Designing an antibody against CutA

The starting design is an antibody Fv that sits across two helices, a loop and neighboring strands of CutA, a divalent-cation tolerance protein from Alphaproteobacteria. All structures and outcomes here are computed, and none has been tested in an experiment.

Target sequence: MDSPVLVYTTWPKMETAAGAGQALVERKLAACVNIMPEMVSIFPWRGRVEEVREVVMIIKTRQDRLEETMSAVAEMHPYDTPAVLALPLMAVHPGYAKWIVEETTEA

Starting design: VH: QVQLVESGPALVKPTQTLTLTCSFSGFSLSATKSFTSWIRQPPGKALEWLALINWADKKYYSSSLKTRLTISKDTSKSQVVLTMTNMDPVDTATYYCARQDKTDPVDQQRKDLWGRGTLVTVSS VL: QPVLTQPPSASGTPGQRVTISCSGSSSSLGGYFISWYQQVPGTAPKLLIYGNSDRASGVPDRFSGSKSATSASLAISGLQSEDEADYYCAALDFTKEPTAVFGGGTKLTVL

A model of the two together, with the target as the first chain:
Amino acid sequence: MDSPVLVYTTWPKMETAAGAGQALVERKLAACVNIMPEMVSIFPWRGRVEEVREVVMIIKTRQDRLEETMSAVAEMHPYDTPAVLALPLMAVHPGYAKWIVEETTEA
Amino acid sequence: QVQLVESGPALVKPTQTLTLTCSFSGFSLSATKSFTSWIRQPPGKALEWLALINWADKKYYSSSLKTRLTISKDTSKSQVVLTMTNMDPVDTATYYCARQDKTDPVDQQRKDLWGRGTLVTVSS
Amino acid sequence: QPVLTQPPSASGTPGQRVTISCSGSSSSLGGYFISWYQQVPGTAPKLLIYGNSDRASGVPDRFSGSKSATSASLAISGLQSEDEADYYCAALDFTKEPTAVFGGGTKLTVL
């Protein structure tokens, strides 16, 4: 199944996310990654509501590479239980969909 | 308190197989995702990474030594084991195990633990 | 597999800032995560810096790490006599299989 898919993931800081993004693109596990430099995470943790500053990464990949991509993210990620979520796409610009598939295909 | 202790023979003859055990105390291997590595250091020389095993039992090896190395873990015994075949005098070194734990969004400072090392001498 | 090159020695006097470099042989370090270790002779190595610039637990602020496209650096400000040790950079390479390599080490002397 060659459908494009997104992976949403969050990281403690930009440098860590950028290094992971570089590795994902070099391995052709992602066609590209987008990293948004700052967001606030609010979540329950050990009986308290915590607030931290993090970055958001959106990974553009394809269904056939999804499992390997999520595994690679978990290995590179500093967290024990990182936020890594696959997001299906309802529609994709046809040229962009083709590009995602091409850039995630082994030569 | 978490501790790592390397154990194995202090003397190995050339061509023999070395088996080293890294024992963890005060911590379960499955309680927190971690990488466990073996690293060696010949006397007076640089550190050399040998092998790594992750929480999902994925195993990775030094490319130059891959054919001689096997890493495994026994979660029930809190042990990680390294086997190195066909030992040679150039393999004389202090062998370390080390554990690299994952963090969480609140306590982001990583804690690494190293054993004190065990000297293995390879001599006829 | 990257080859990490460090100067074999470095020196400074108490209170100074010293930097120790770590350069890749011929490729970008963009997909690598650089760590720095301190080893006092006769002891196991101790992690100082991971993830290029993050300090490990219990490491004082005077130790800092950075990475550029082709090299990484460890900086030690406010140099103290107990900083005399060997320092190793290491790279975790996630661009293929996760593997690690150490630099050759730098012996830091505090004059």

Numbering runs sequentially along each chain. Binder residues are labelled heavy-chain or light-chain, and unlabelled residues belong to the target. CDR-H3 lies along the Pro78 to Asp80 loop and reaches the strand residues Phe43 and Trp45. CDR-H1 and CDR-H2 gather around helical Glu75, while the light chain covers the helix from Glu15 to Glu26. Each round makes swaps in the template, the best design so far.

Round 1 makes heavy-chain D104Y and P105K in CDR-H3. The aspartate touches Trp45 and pairs with Arg46, and the proline rests on Phe43 and Tyr79. The variant behaves as an improved binder in the prediction and becomes the template. The tyrosine gives up the salt bridge but packs on Trp45 and Asp80, while the lysine keeps proline's contacts and pairs with Glu54. Either the broader surface or the new charge pair could be responsible.

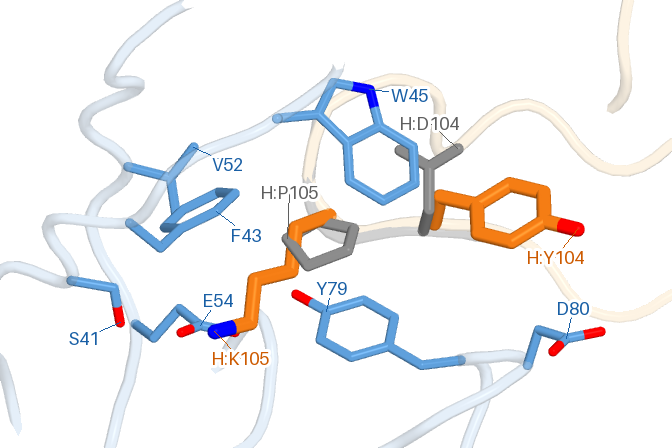
Heavy-chain D104Y and P105K near Phe43, Trp45, Glu54, Tyr79 and Asp80, with old side chains gray, new ones orange and target residues blue. Throughout, dashed lines are the polar contacts of just the one model drawn; the text counts only contacts that most of the models share.

Round 2 combines heavy-chain K105R, at that Glu54 bridge, with light-chain G31L and F33V in CDR-L1. The glycine grazes the helix, and the phenylalanine covers Thr16, Gly19, Ala20 and Met76. Together they are predicted to hurt binding. Arginine switches to Glu50 and leucine reaches Gln22, but valine has no lasting contact, probably being too short to replace the ring.

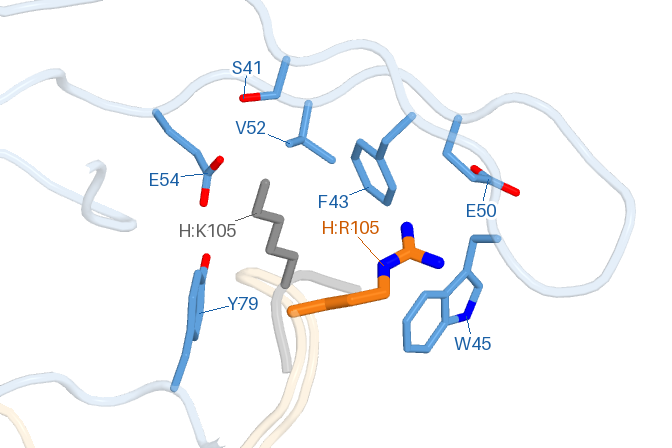
Heavy-chain K105R among Phe43, Trp45, Glu50, Glu54 and Tyr79.

Round 3 brings heavy-chain F35M and Y60D, both at residues touching Glu75, and light-chain S53A, whose serine hydrogen-bonds to Lys13 and Glu15. Should these swaps be made, recognition is expected to deteriorate. Both heavy-chain positions let go of Glu75, and alanine merely packs on Glu15. Heavy-chain Lys58 gains a salt bridge to Glu75, but trading a hydrogen-bond donor for an acid near that glutamate may cost more.

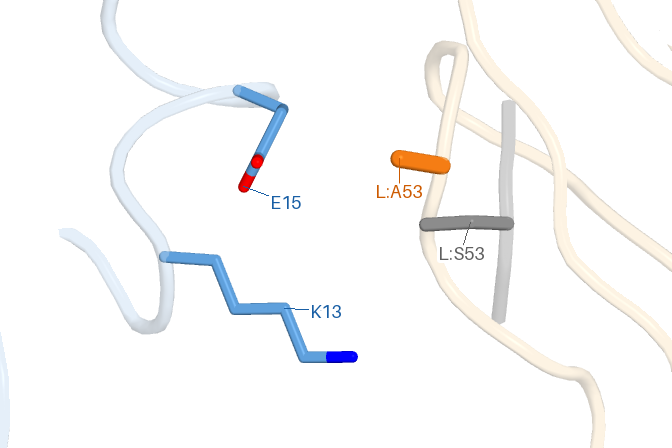
Light-chain S53A beside Lys13 and Glu15.

Round 4 pairs heavy-chain F35L, again at Glu75, with heavy-chain K102Q. This CDR-H3 lysine hydrogen-bonds to the backbone of Ala74, Glu75 and His77. Once both are in the sequence, predicted affinity is far lower, and the antibody has no reliable placement. Carbonyls at the end of a helix welcome a positive charge, so losing the lysine is a plausible cause, though it is not isolated.

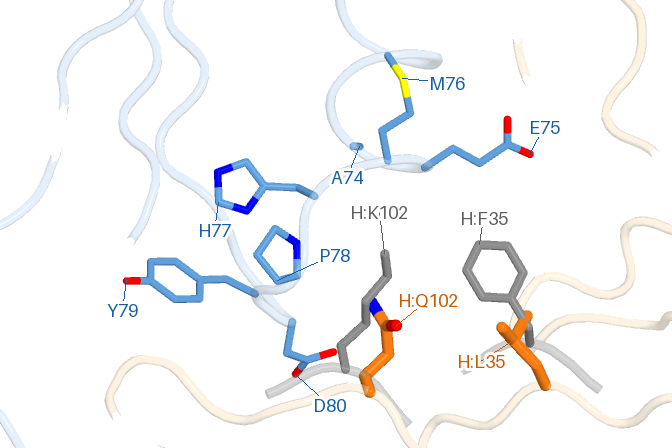
Heavy-chain K102Q and F35L by the stretch from Ala74 to Asp80.

Round 5 tries heavy-chain T103Y, where threonine makes backbone-to-backbone hydrogen bonds with Pro78 and Asp80. The variant is modelled as equivalent to the template and is not kept. Those bonds persist, while packing on Pro78 and Tyr79 replaces a side-chain hydrogen bond, apparently an even exchange.

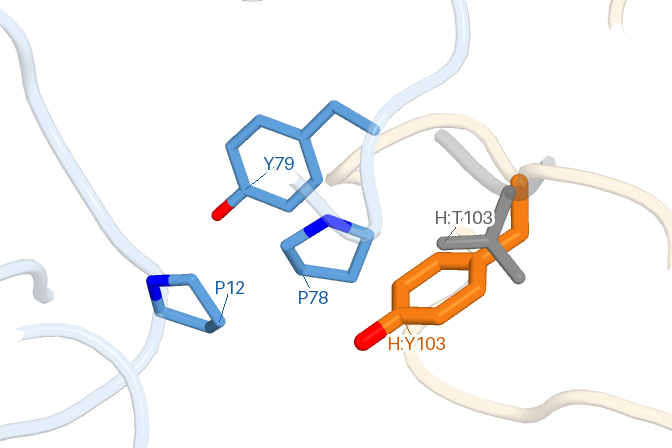
Heavy-chain T103Y near Pro12, Pro78 and Tyr79.

For round 6, let's talk about heavy-chain F35W, in CDR-H1 against Glu75. It doesn't appreciably change predicted binding, and phenylalanine stays. The larger ring finds no additional partner.

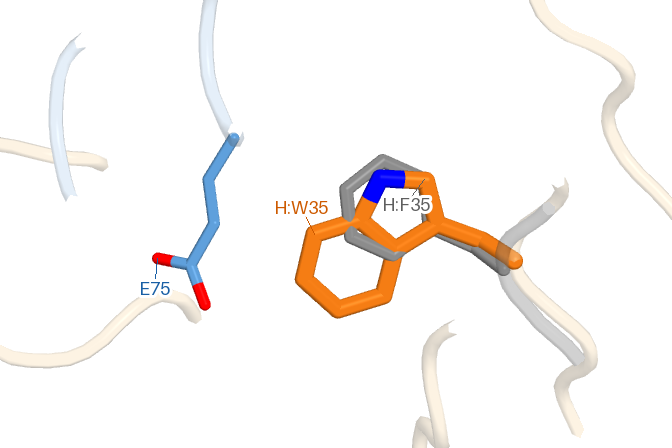
Heavy-chain F35W beside Glu75.

Round 7 makes heavy-chain Y104D, at the contact with Trp45 and Asp80, plus light-chain G31A and K96R, where both old residues only brush the helix. With these swaps, computed recognition deteriorates. Alanine packs on Gln22 and Ala23, and arginine finds no stable partner. Aspartate keeps Trp45 but loses Asp80, hinting that the tyrosine contributed in round 1.

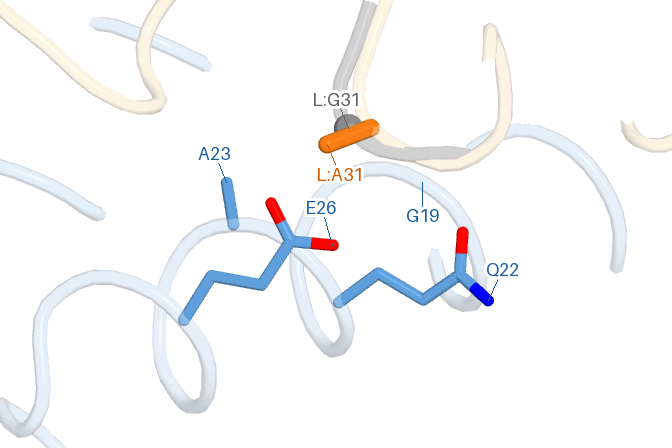
Light-chain G31A facing Gly19, Gln22, Ala23 and Glu26.

Round 8 replaces the same tyrosine through heavy-chain Y104R, alongside light-chain G31L and F94Y. That CDR-L3 phenylalanine lies on Glu75 and Met76. Once these are in place, expected affinity is lower. Arginine touches only Trp45, and the new tyrosine only Met76. Leucine reaches Gln22 and Glu26, but light-chain Phe33 loses Ala20 and Met76, so added bulk may displace its neighbors.

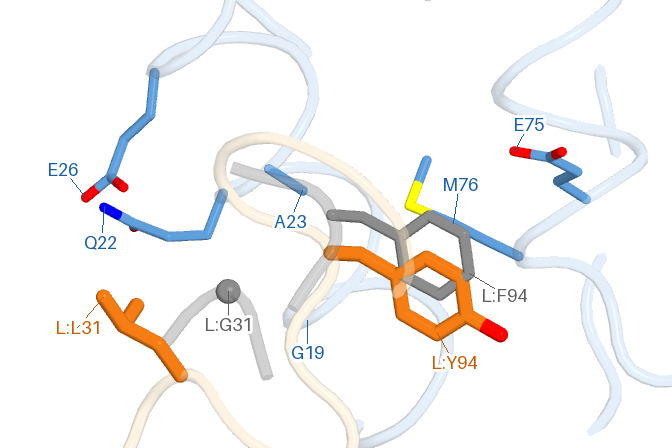
Light-chain F94Y and G31L near Gln22, Glu26, Glu75 and Met76.

Round 9 tests heavy-chain Q108R, at a CDR-H3 glutamine resting on Tyr79. The variant is predicted to be an improved binder and becomes the template. Arginine packs on Pro12 and hydrogen-bonds to Tyr79 and to the backbone of Pro12 and Arg53. Its length and multiple donors likely let it tie these separate segments together.

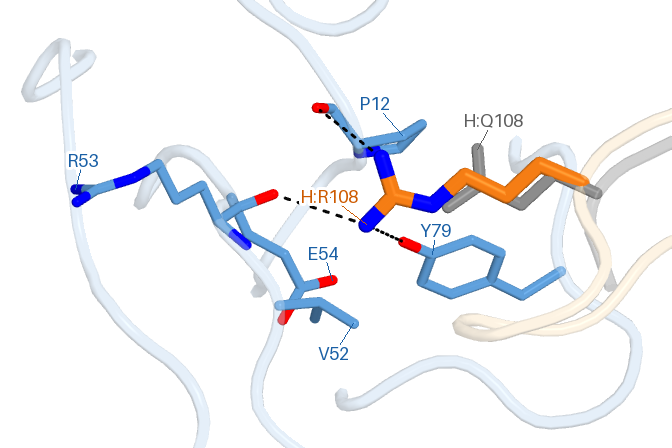
Heavy-chain Q108R among Pro12, Arg53 and Tyr79.

Round 10 concerns light-chain P98V, at a CDR-L3 proline that skims Arg27 and Glu75. Modelled binding hardly changes, so the template stands. Valine only grazes Glu75, suggesting a peripheral position.

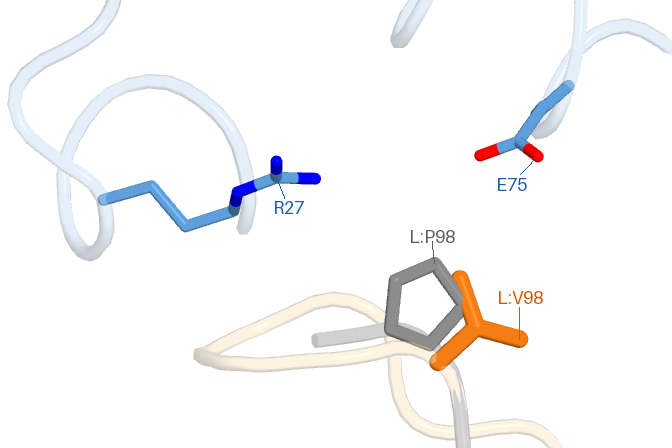
Light-chain P98V near Arg27 and Glu75.

Round 11 revisits heavy-chain T103Y on the target loop, with heavy-chain A31T, which is marginally near Asp80, and light-chain Y32P, at a residue without lasting contact. With all three, recognition is predicted to improve, and they enter the template. Tyrosine again packs on Pro78 and Tyr79, the other two add nothing, and a few contacts elsewhere lapse. Since T103Y alone was neutral on an earlier template, the contacts leave this gain unexplained.

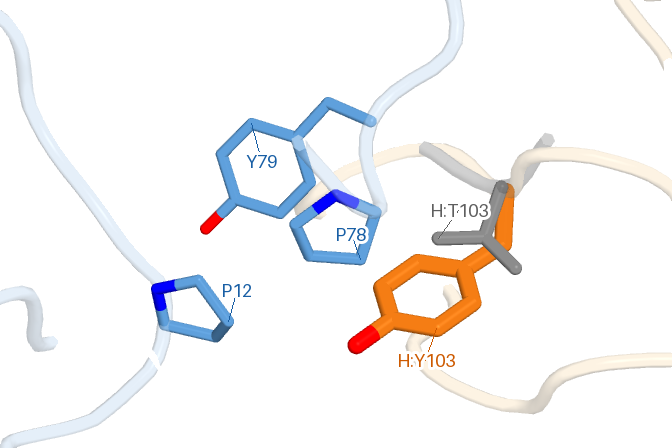
Heavy-chain T103Y alongside Pro12, Pro78 and Tyr79.

Round 12 joins heavy-chain F35T and light-chain F94Y, both at rings touching Glu75, with heavy-chain D107N, at a residue with no regular partner. Computed affinity is about unchanged, and none is kept. Both ring positions lose Glu75 and asparagine stays unengaged, while heavy-chain Lys58 pairs with the glutamate, perhaps compensating. Neither ring's contact with Glu75 seems essential.

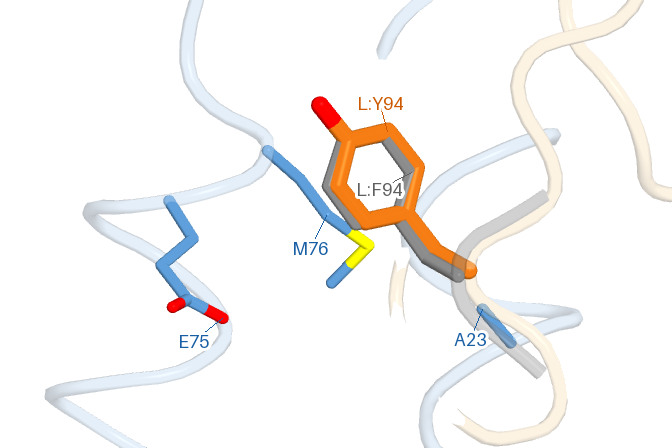
Light-chain F94Y near Ala23, Glu75 and Met76.

Round 13 makes heavy-chain Y103R, where the ring lies on Pro78 and Tyr79, and light-chain F33L, where the ring now covers Thr16 and Gly19. The variant behaves as a severely compromised binder in the prediction. Arginine retains only the backbone bonds, leucine loses touch, and heavy-chain Arg108 releases Pro12 and Arg53. Weakening several sites at once probably explains the large drop.

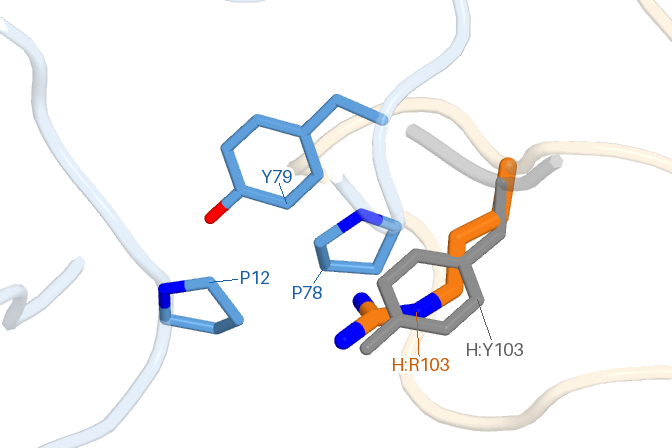
Heavy-chain Y103R near Pro12, Pro78 and Tyr79.

Round 14 takes up heavy-chain W55K, where CDR-H2 packs on Ala74 and Glu75, and light-chain N52H, where CDR-L2 hydrogen-bonds to Glu15. The pair is expected to hurt binding. Lysine makes no lasting contact despite the nearby acid, histidine packs without the hydrogen bond, and CDR-L1 contacts shift. Flat packing and precise donor geometry may matter more here than charge.

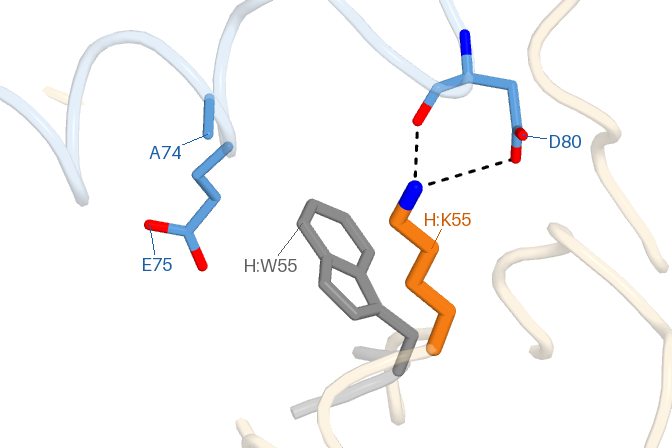
Heavy-chain W55K near Ala74, Glu75 and Asp80.

Round 15 combines heavy-chain K102V and K105W with light-chain T95H. The old residues respectively bond to the backbone of Glu75 and His77, pair with Glu54, and pack on Ala23 and Glu26. Should these be made, predicted recognition deteriorates sharply, leaving no dependable bound arrangement. As in round 4, heavy-chain Lys102 is gone, which strengthens the suspicion without proving it.

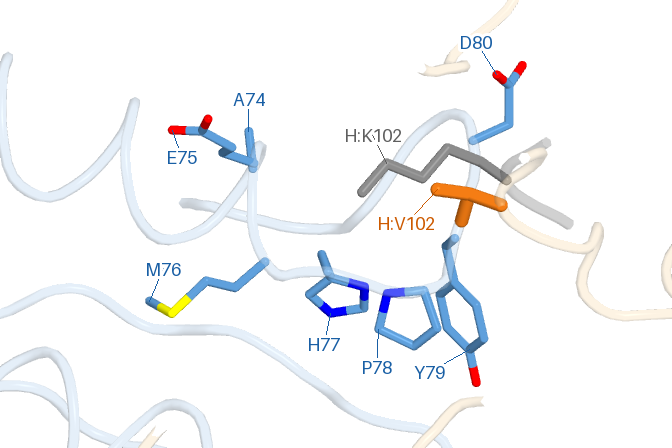
Heavy-chain K102V by the stretch from Ala74 to Asp80.

The best design overall is the round 11 template, predicted to bind far better than the start. It carries heavy-chain A31T, T103Y, D104Y, P105K and Q108R, plus light-chain Y32P.

Final design: VH: QVQLVESGPALVKPTQTLTLTCSFSGFSLSTTKSFTSWIRQPPGKALEWLALINWADKKYYSSSLKTRLTISKDTSKSQVVLTMTNMDPVDTATYYCARQDKYYKVDRQRKDLWGRGTLVTVSS VL: QPVLTQPPSASGTPGQRVTISCSGSSSSLGGPFISWYQQVPGTAPKLLIYGNSDRASGVPDRFSGSKSATSASLAISGLQSEDEADYYCAALDFTKEPTAVFGGGTKLTVL

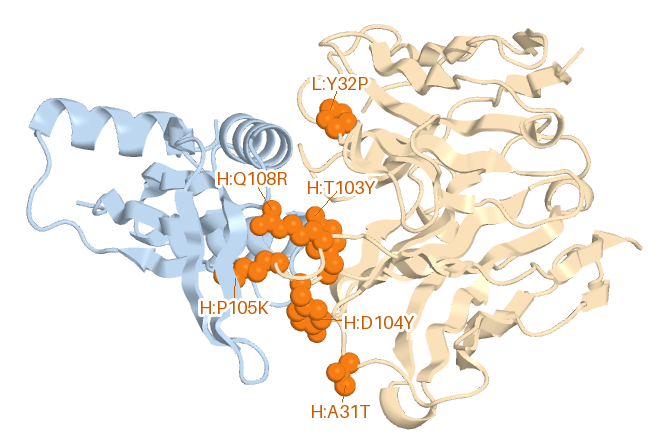
The whole final complex, with the target pale blue, the binder pale orange and changed side chains as orange spheres.

The predictions favor an interface centered on CDR-H3. In the heavy chain, they favor lysine at 102 for the carbonyls at the helix end, tyrosines at 103 and 104 against the loop and Trp45, lysine at 105 for Glu54, and arginine at 108 for the backbone of Pro12 and Arg53. Around Glu75, they favor keeping heavy-chain Trp55 and Tyr60, with more freedom at 35. In the light chain, they favor an aromatic ring at 33, little bulk at 31, and small hydrogen-bond donors at 52 and 53 for Glu15.

They disfavor removing heavy-chain Lys102, replacing the interface rings at heavy-chain 55, 60, 103 and 104 with charged residues, and shrinking light-chain Phe33. These cautions all come from combined swaps, so each position's share remains an inference.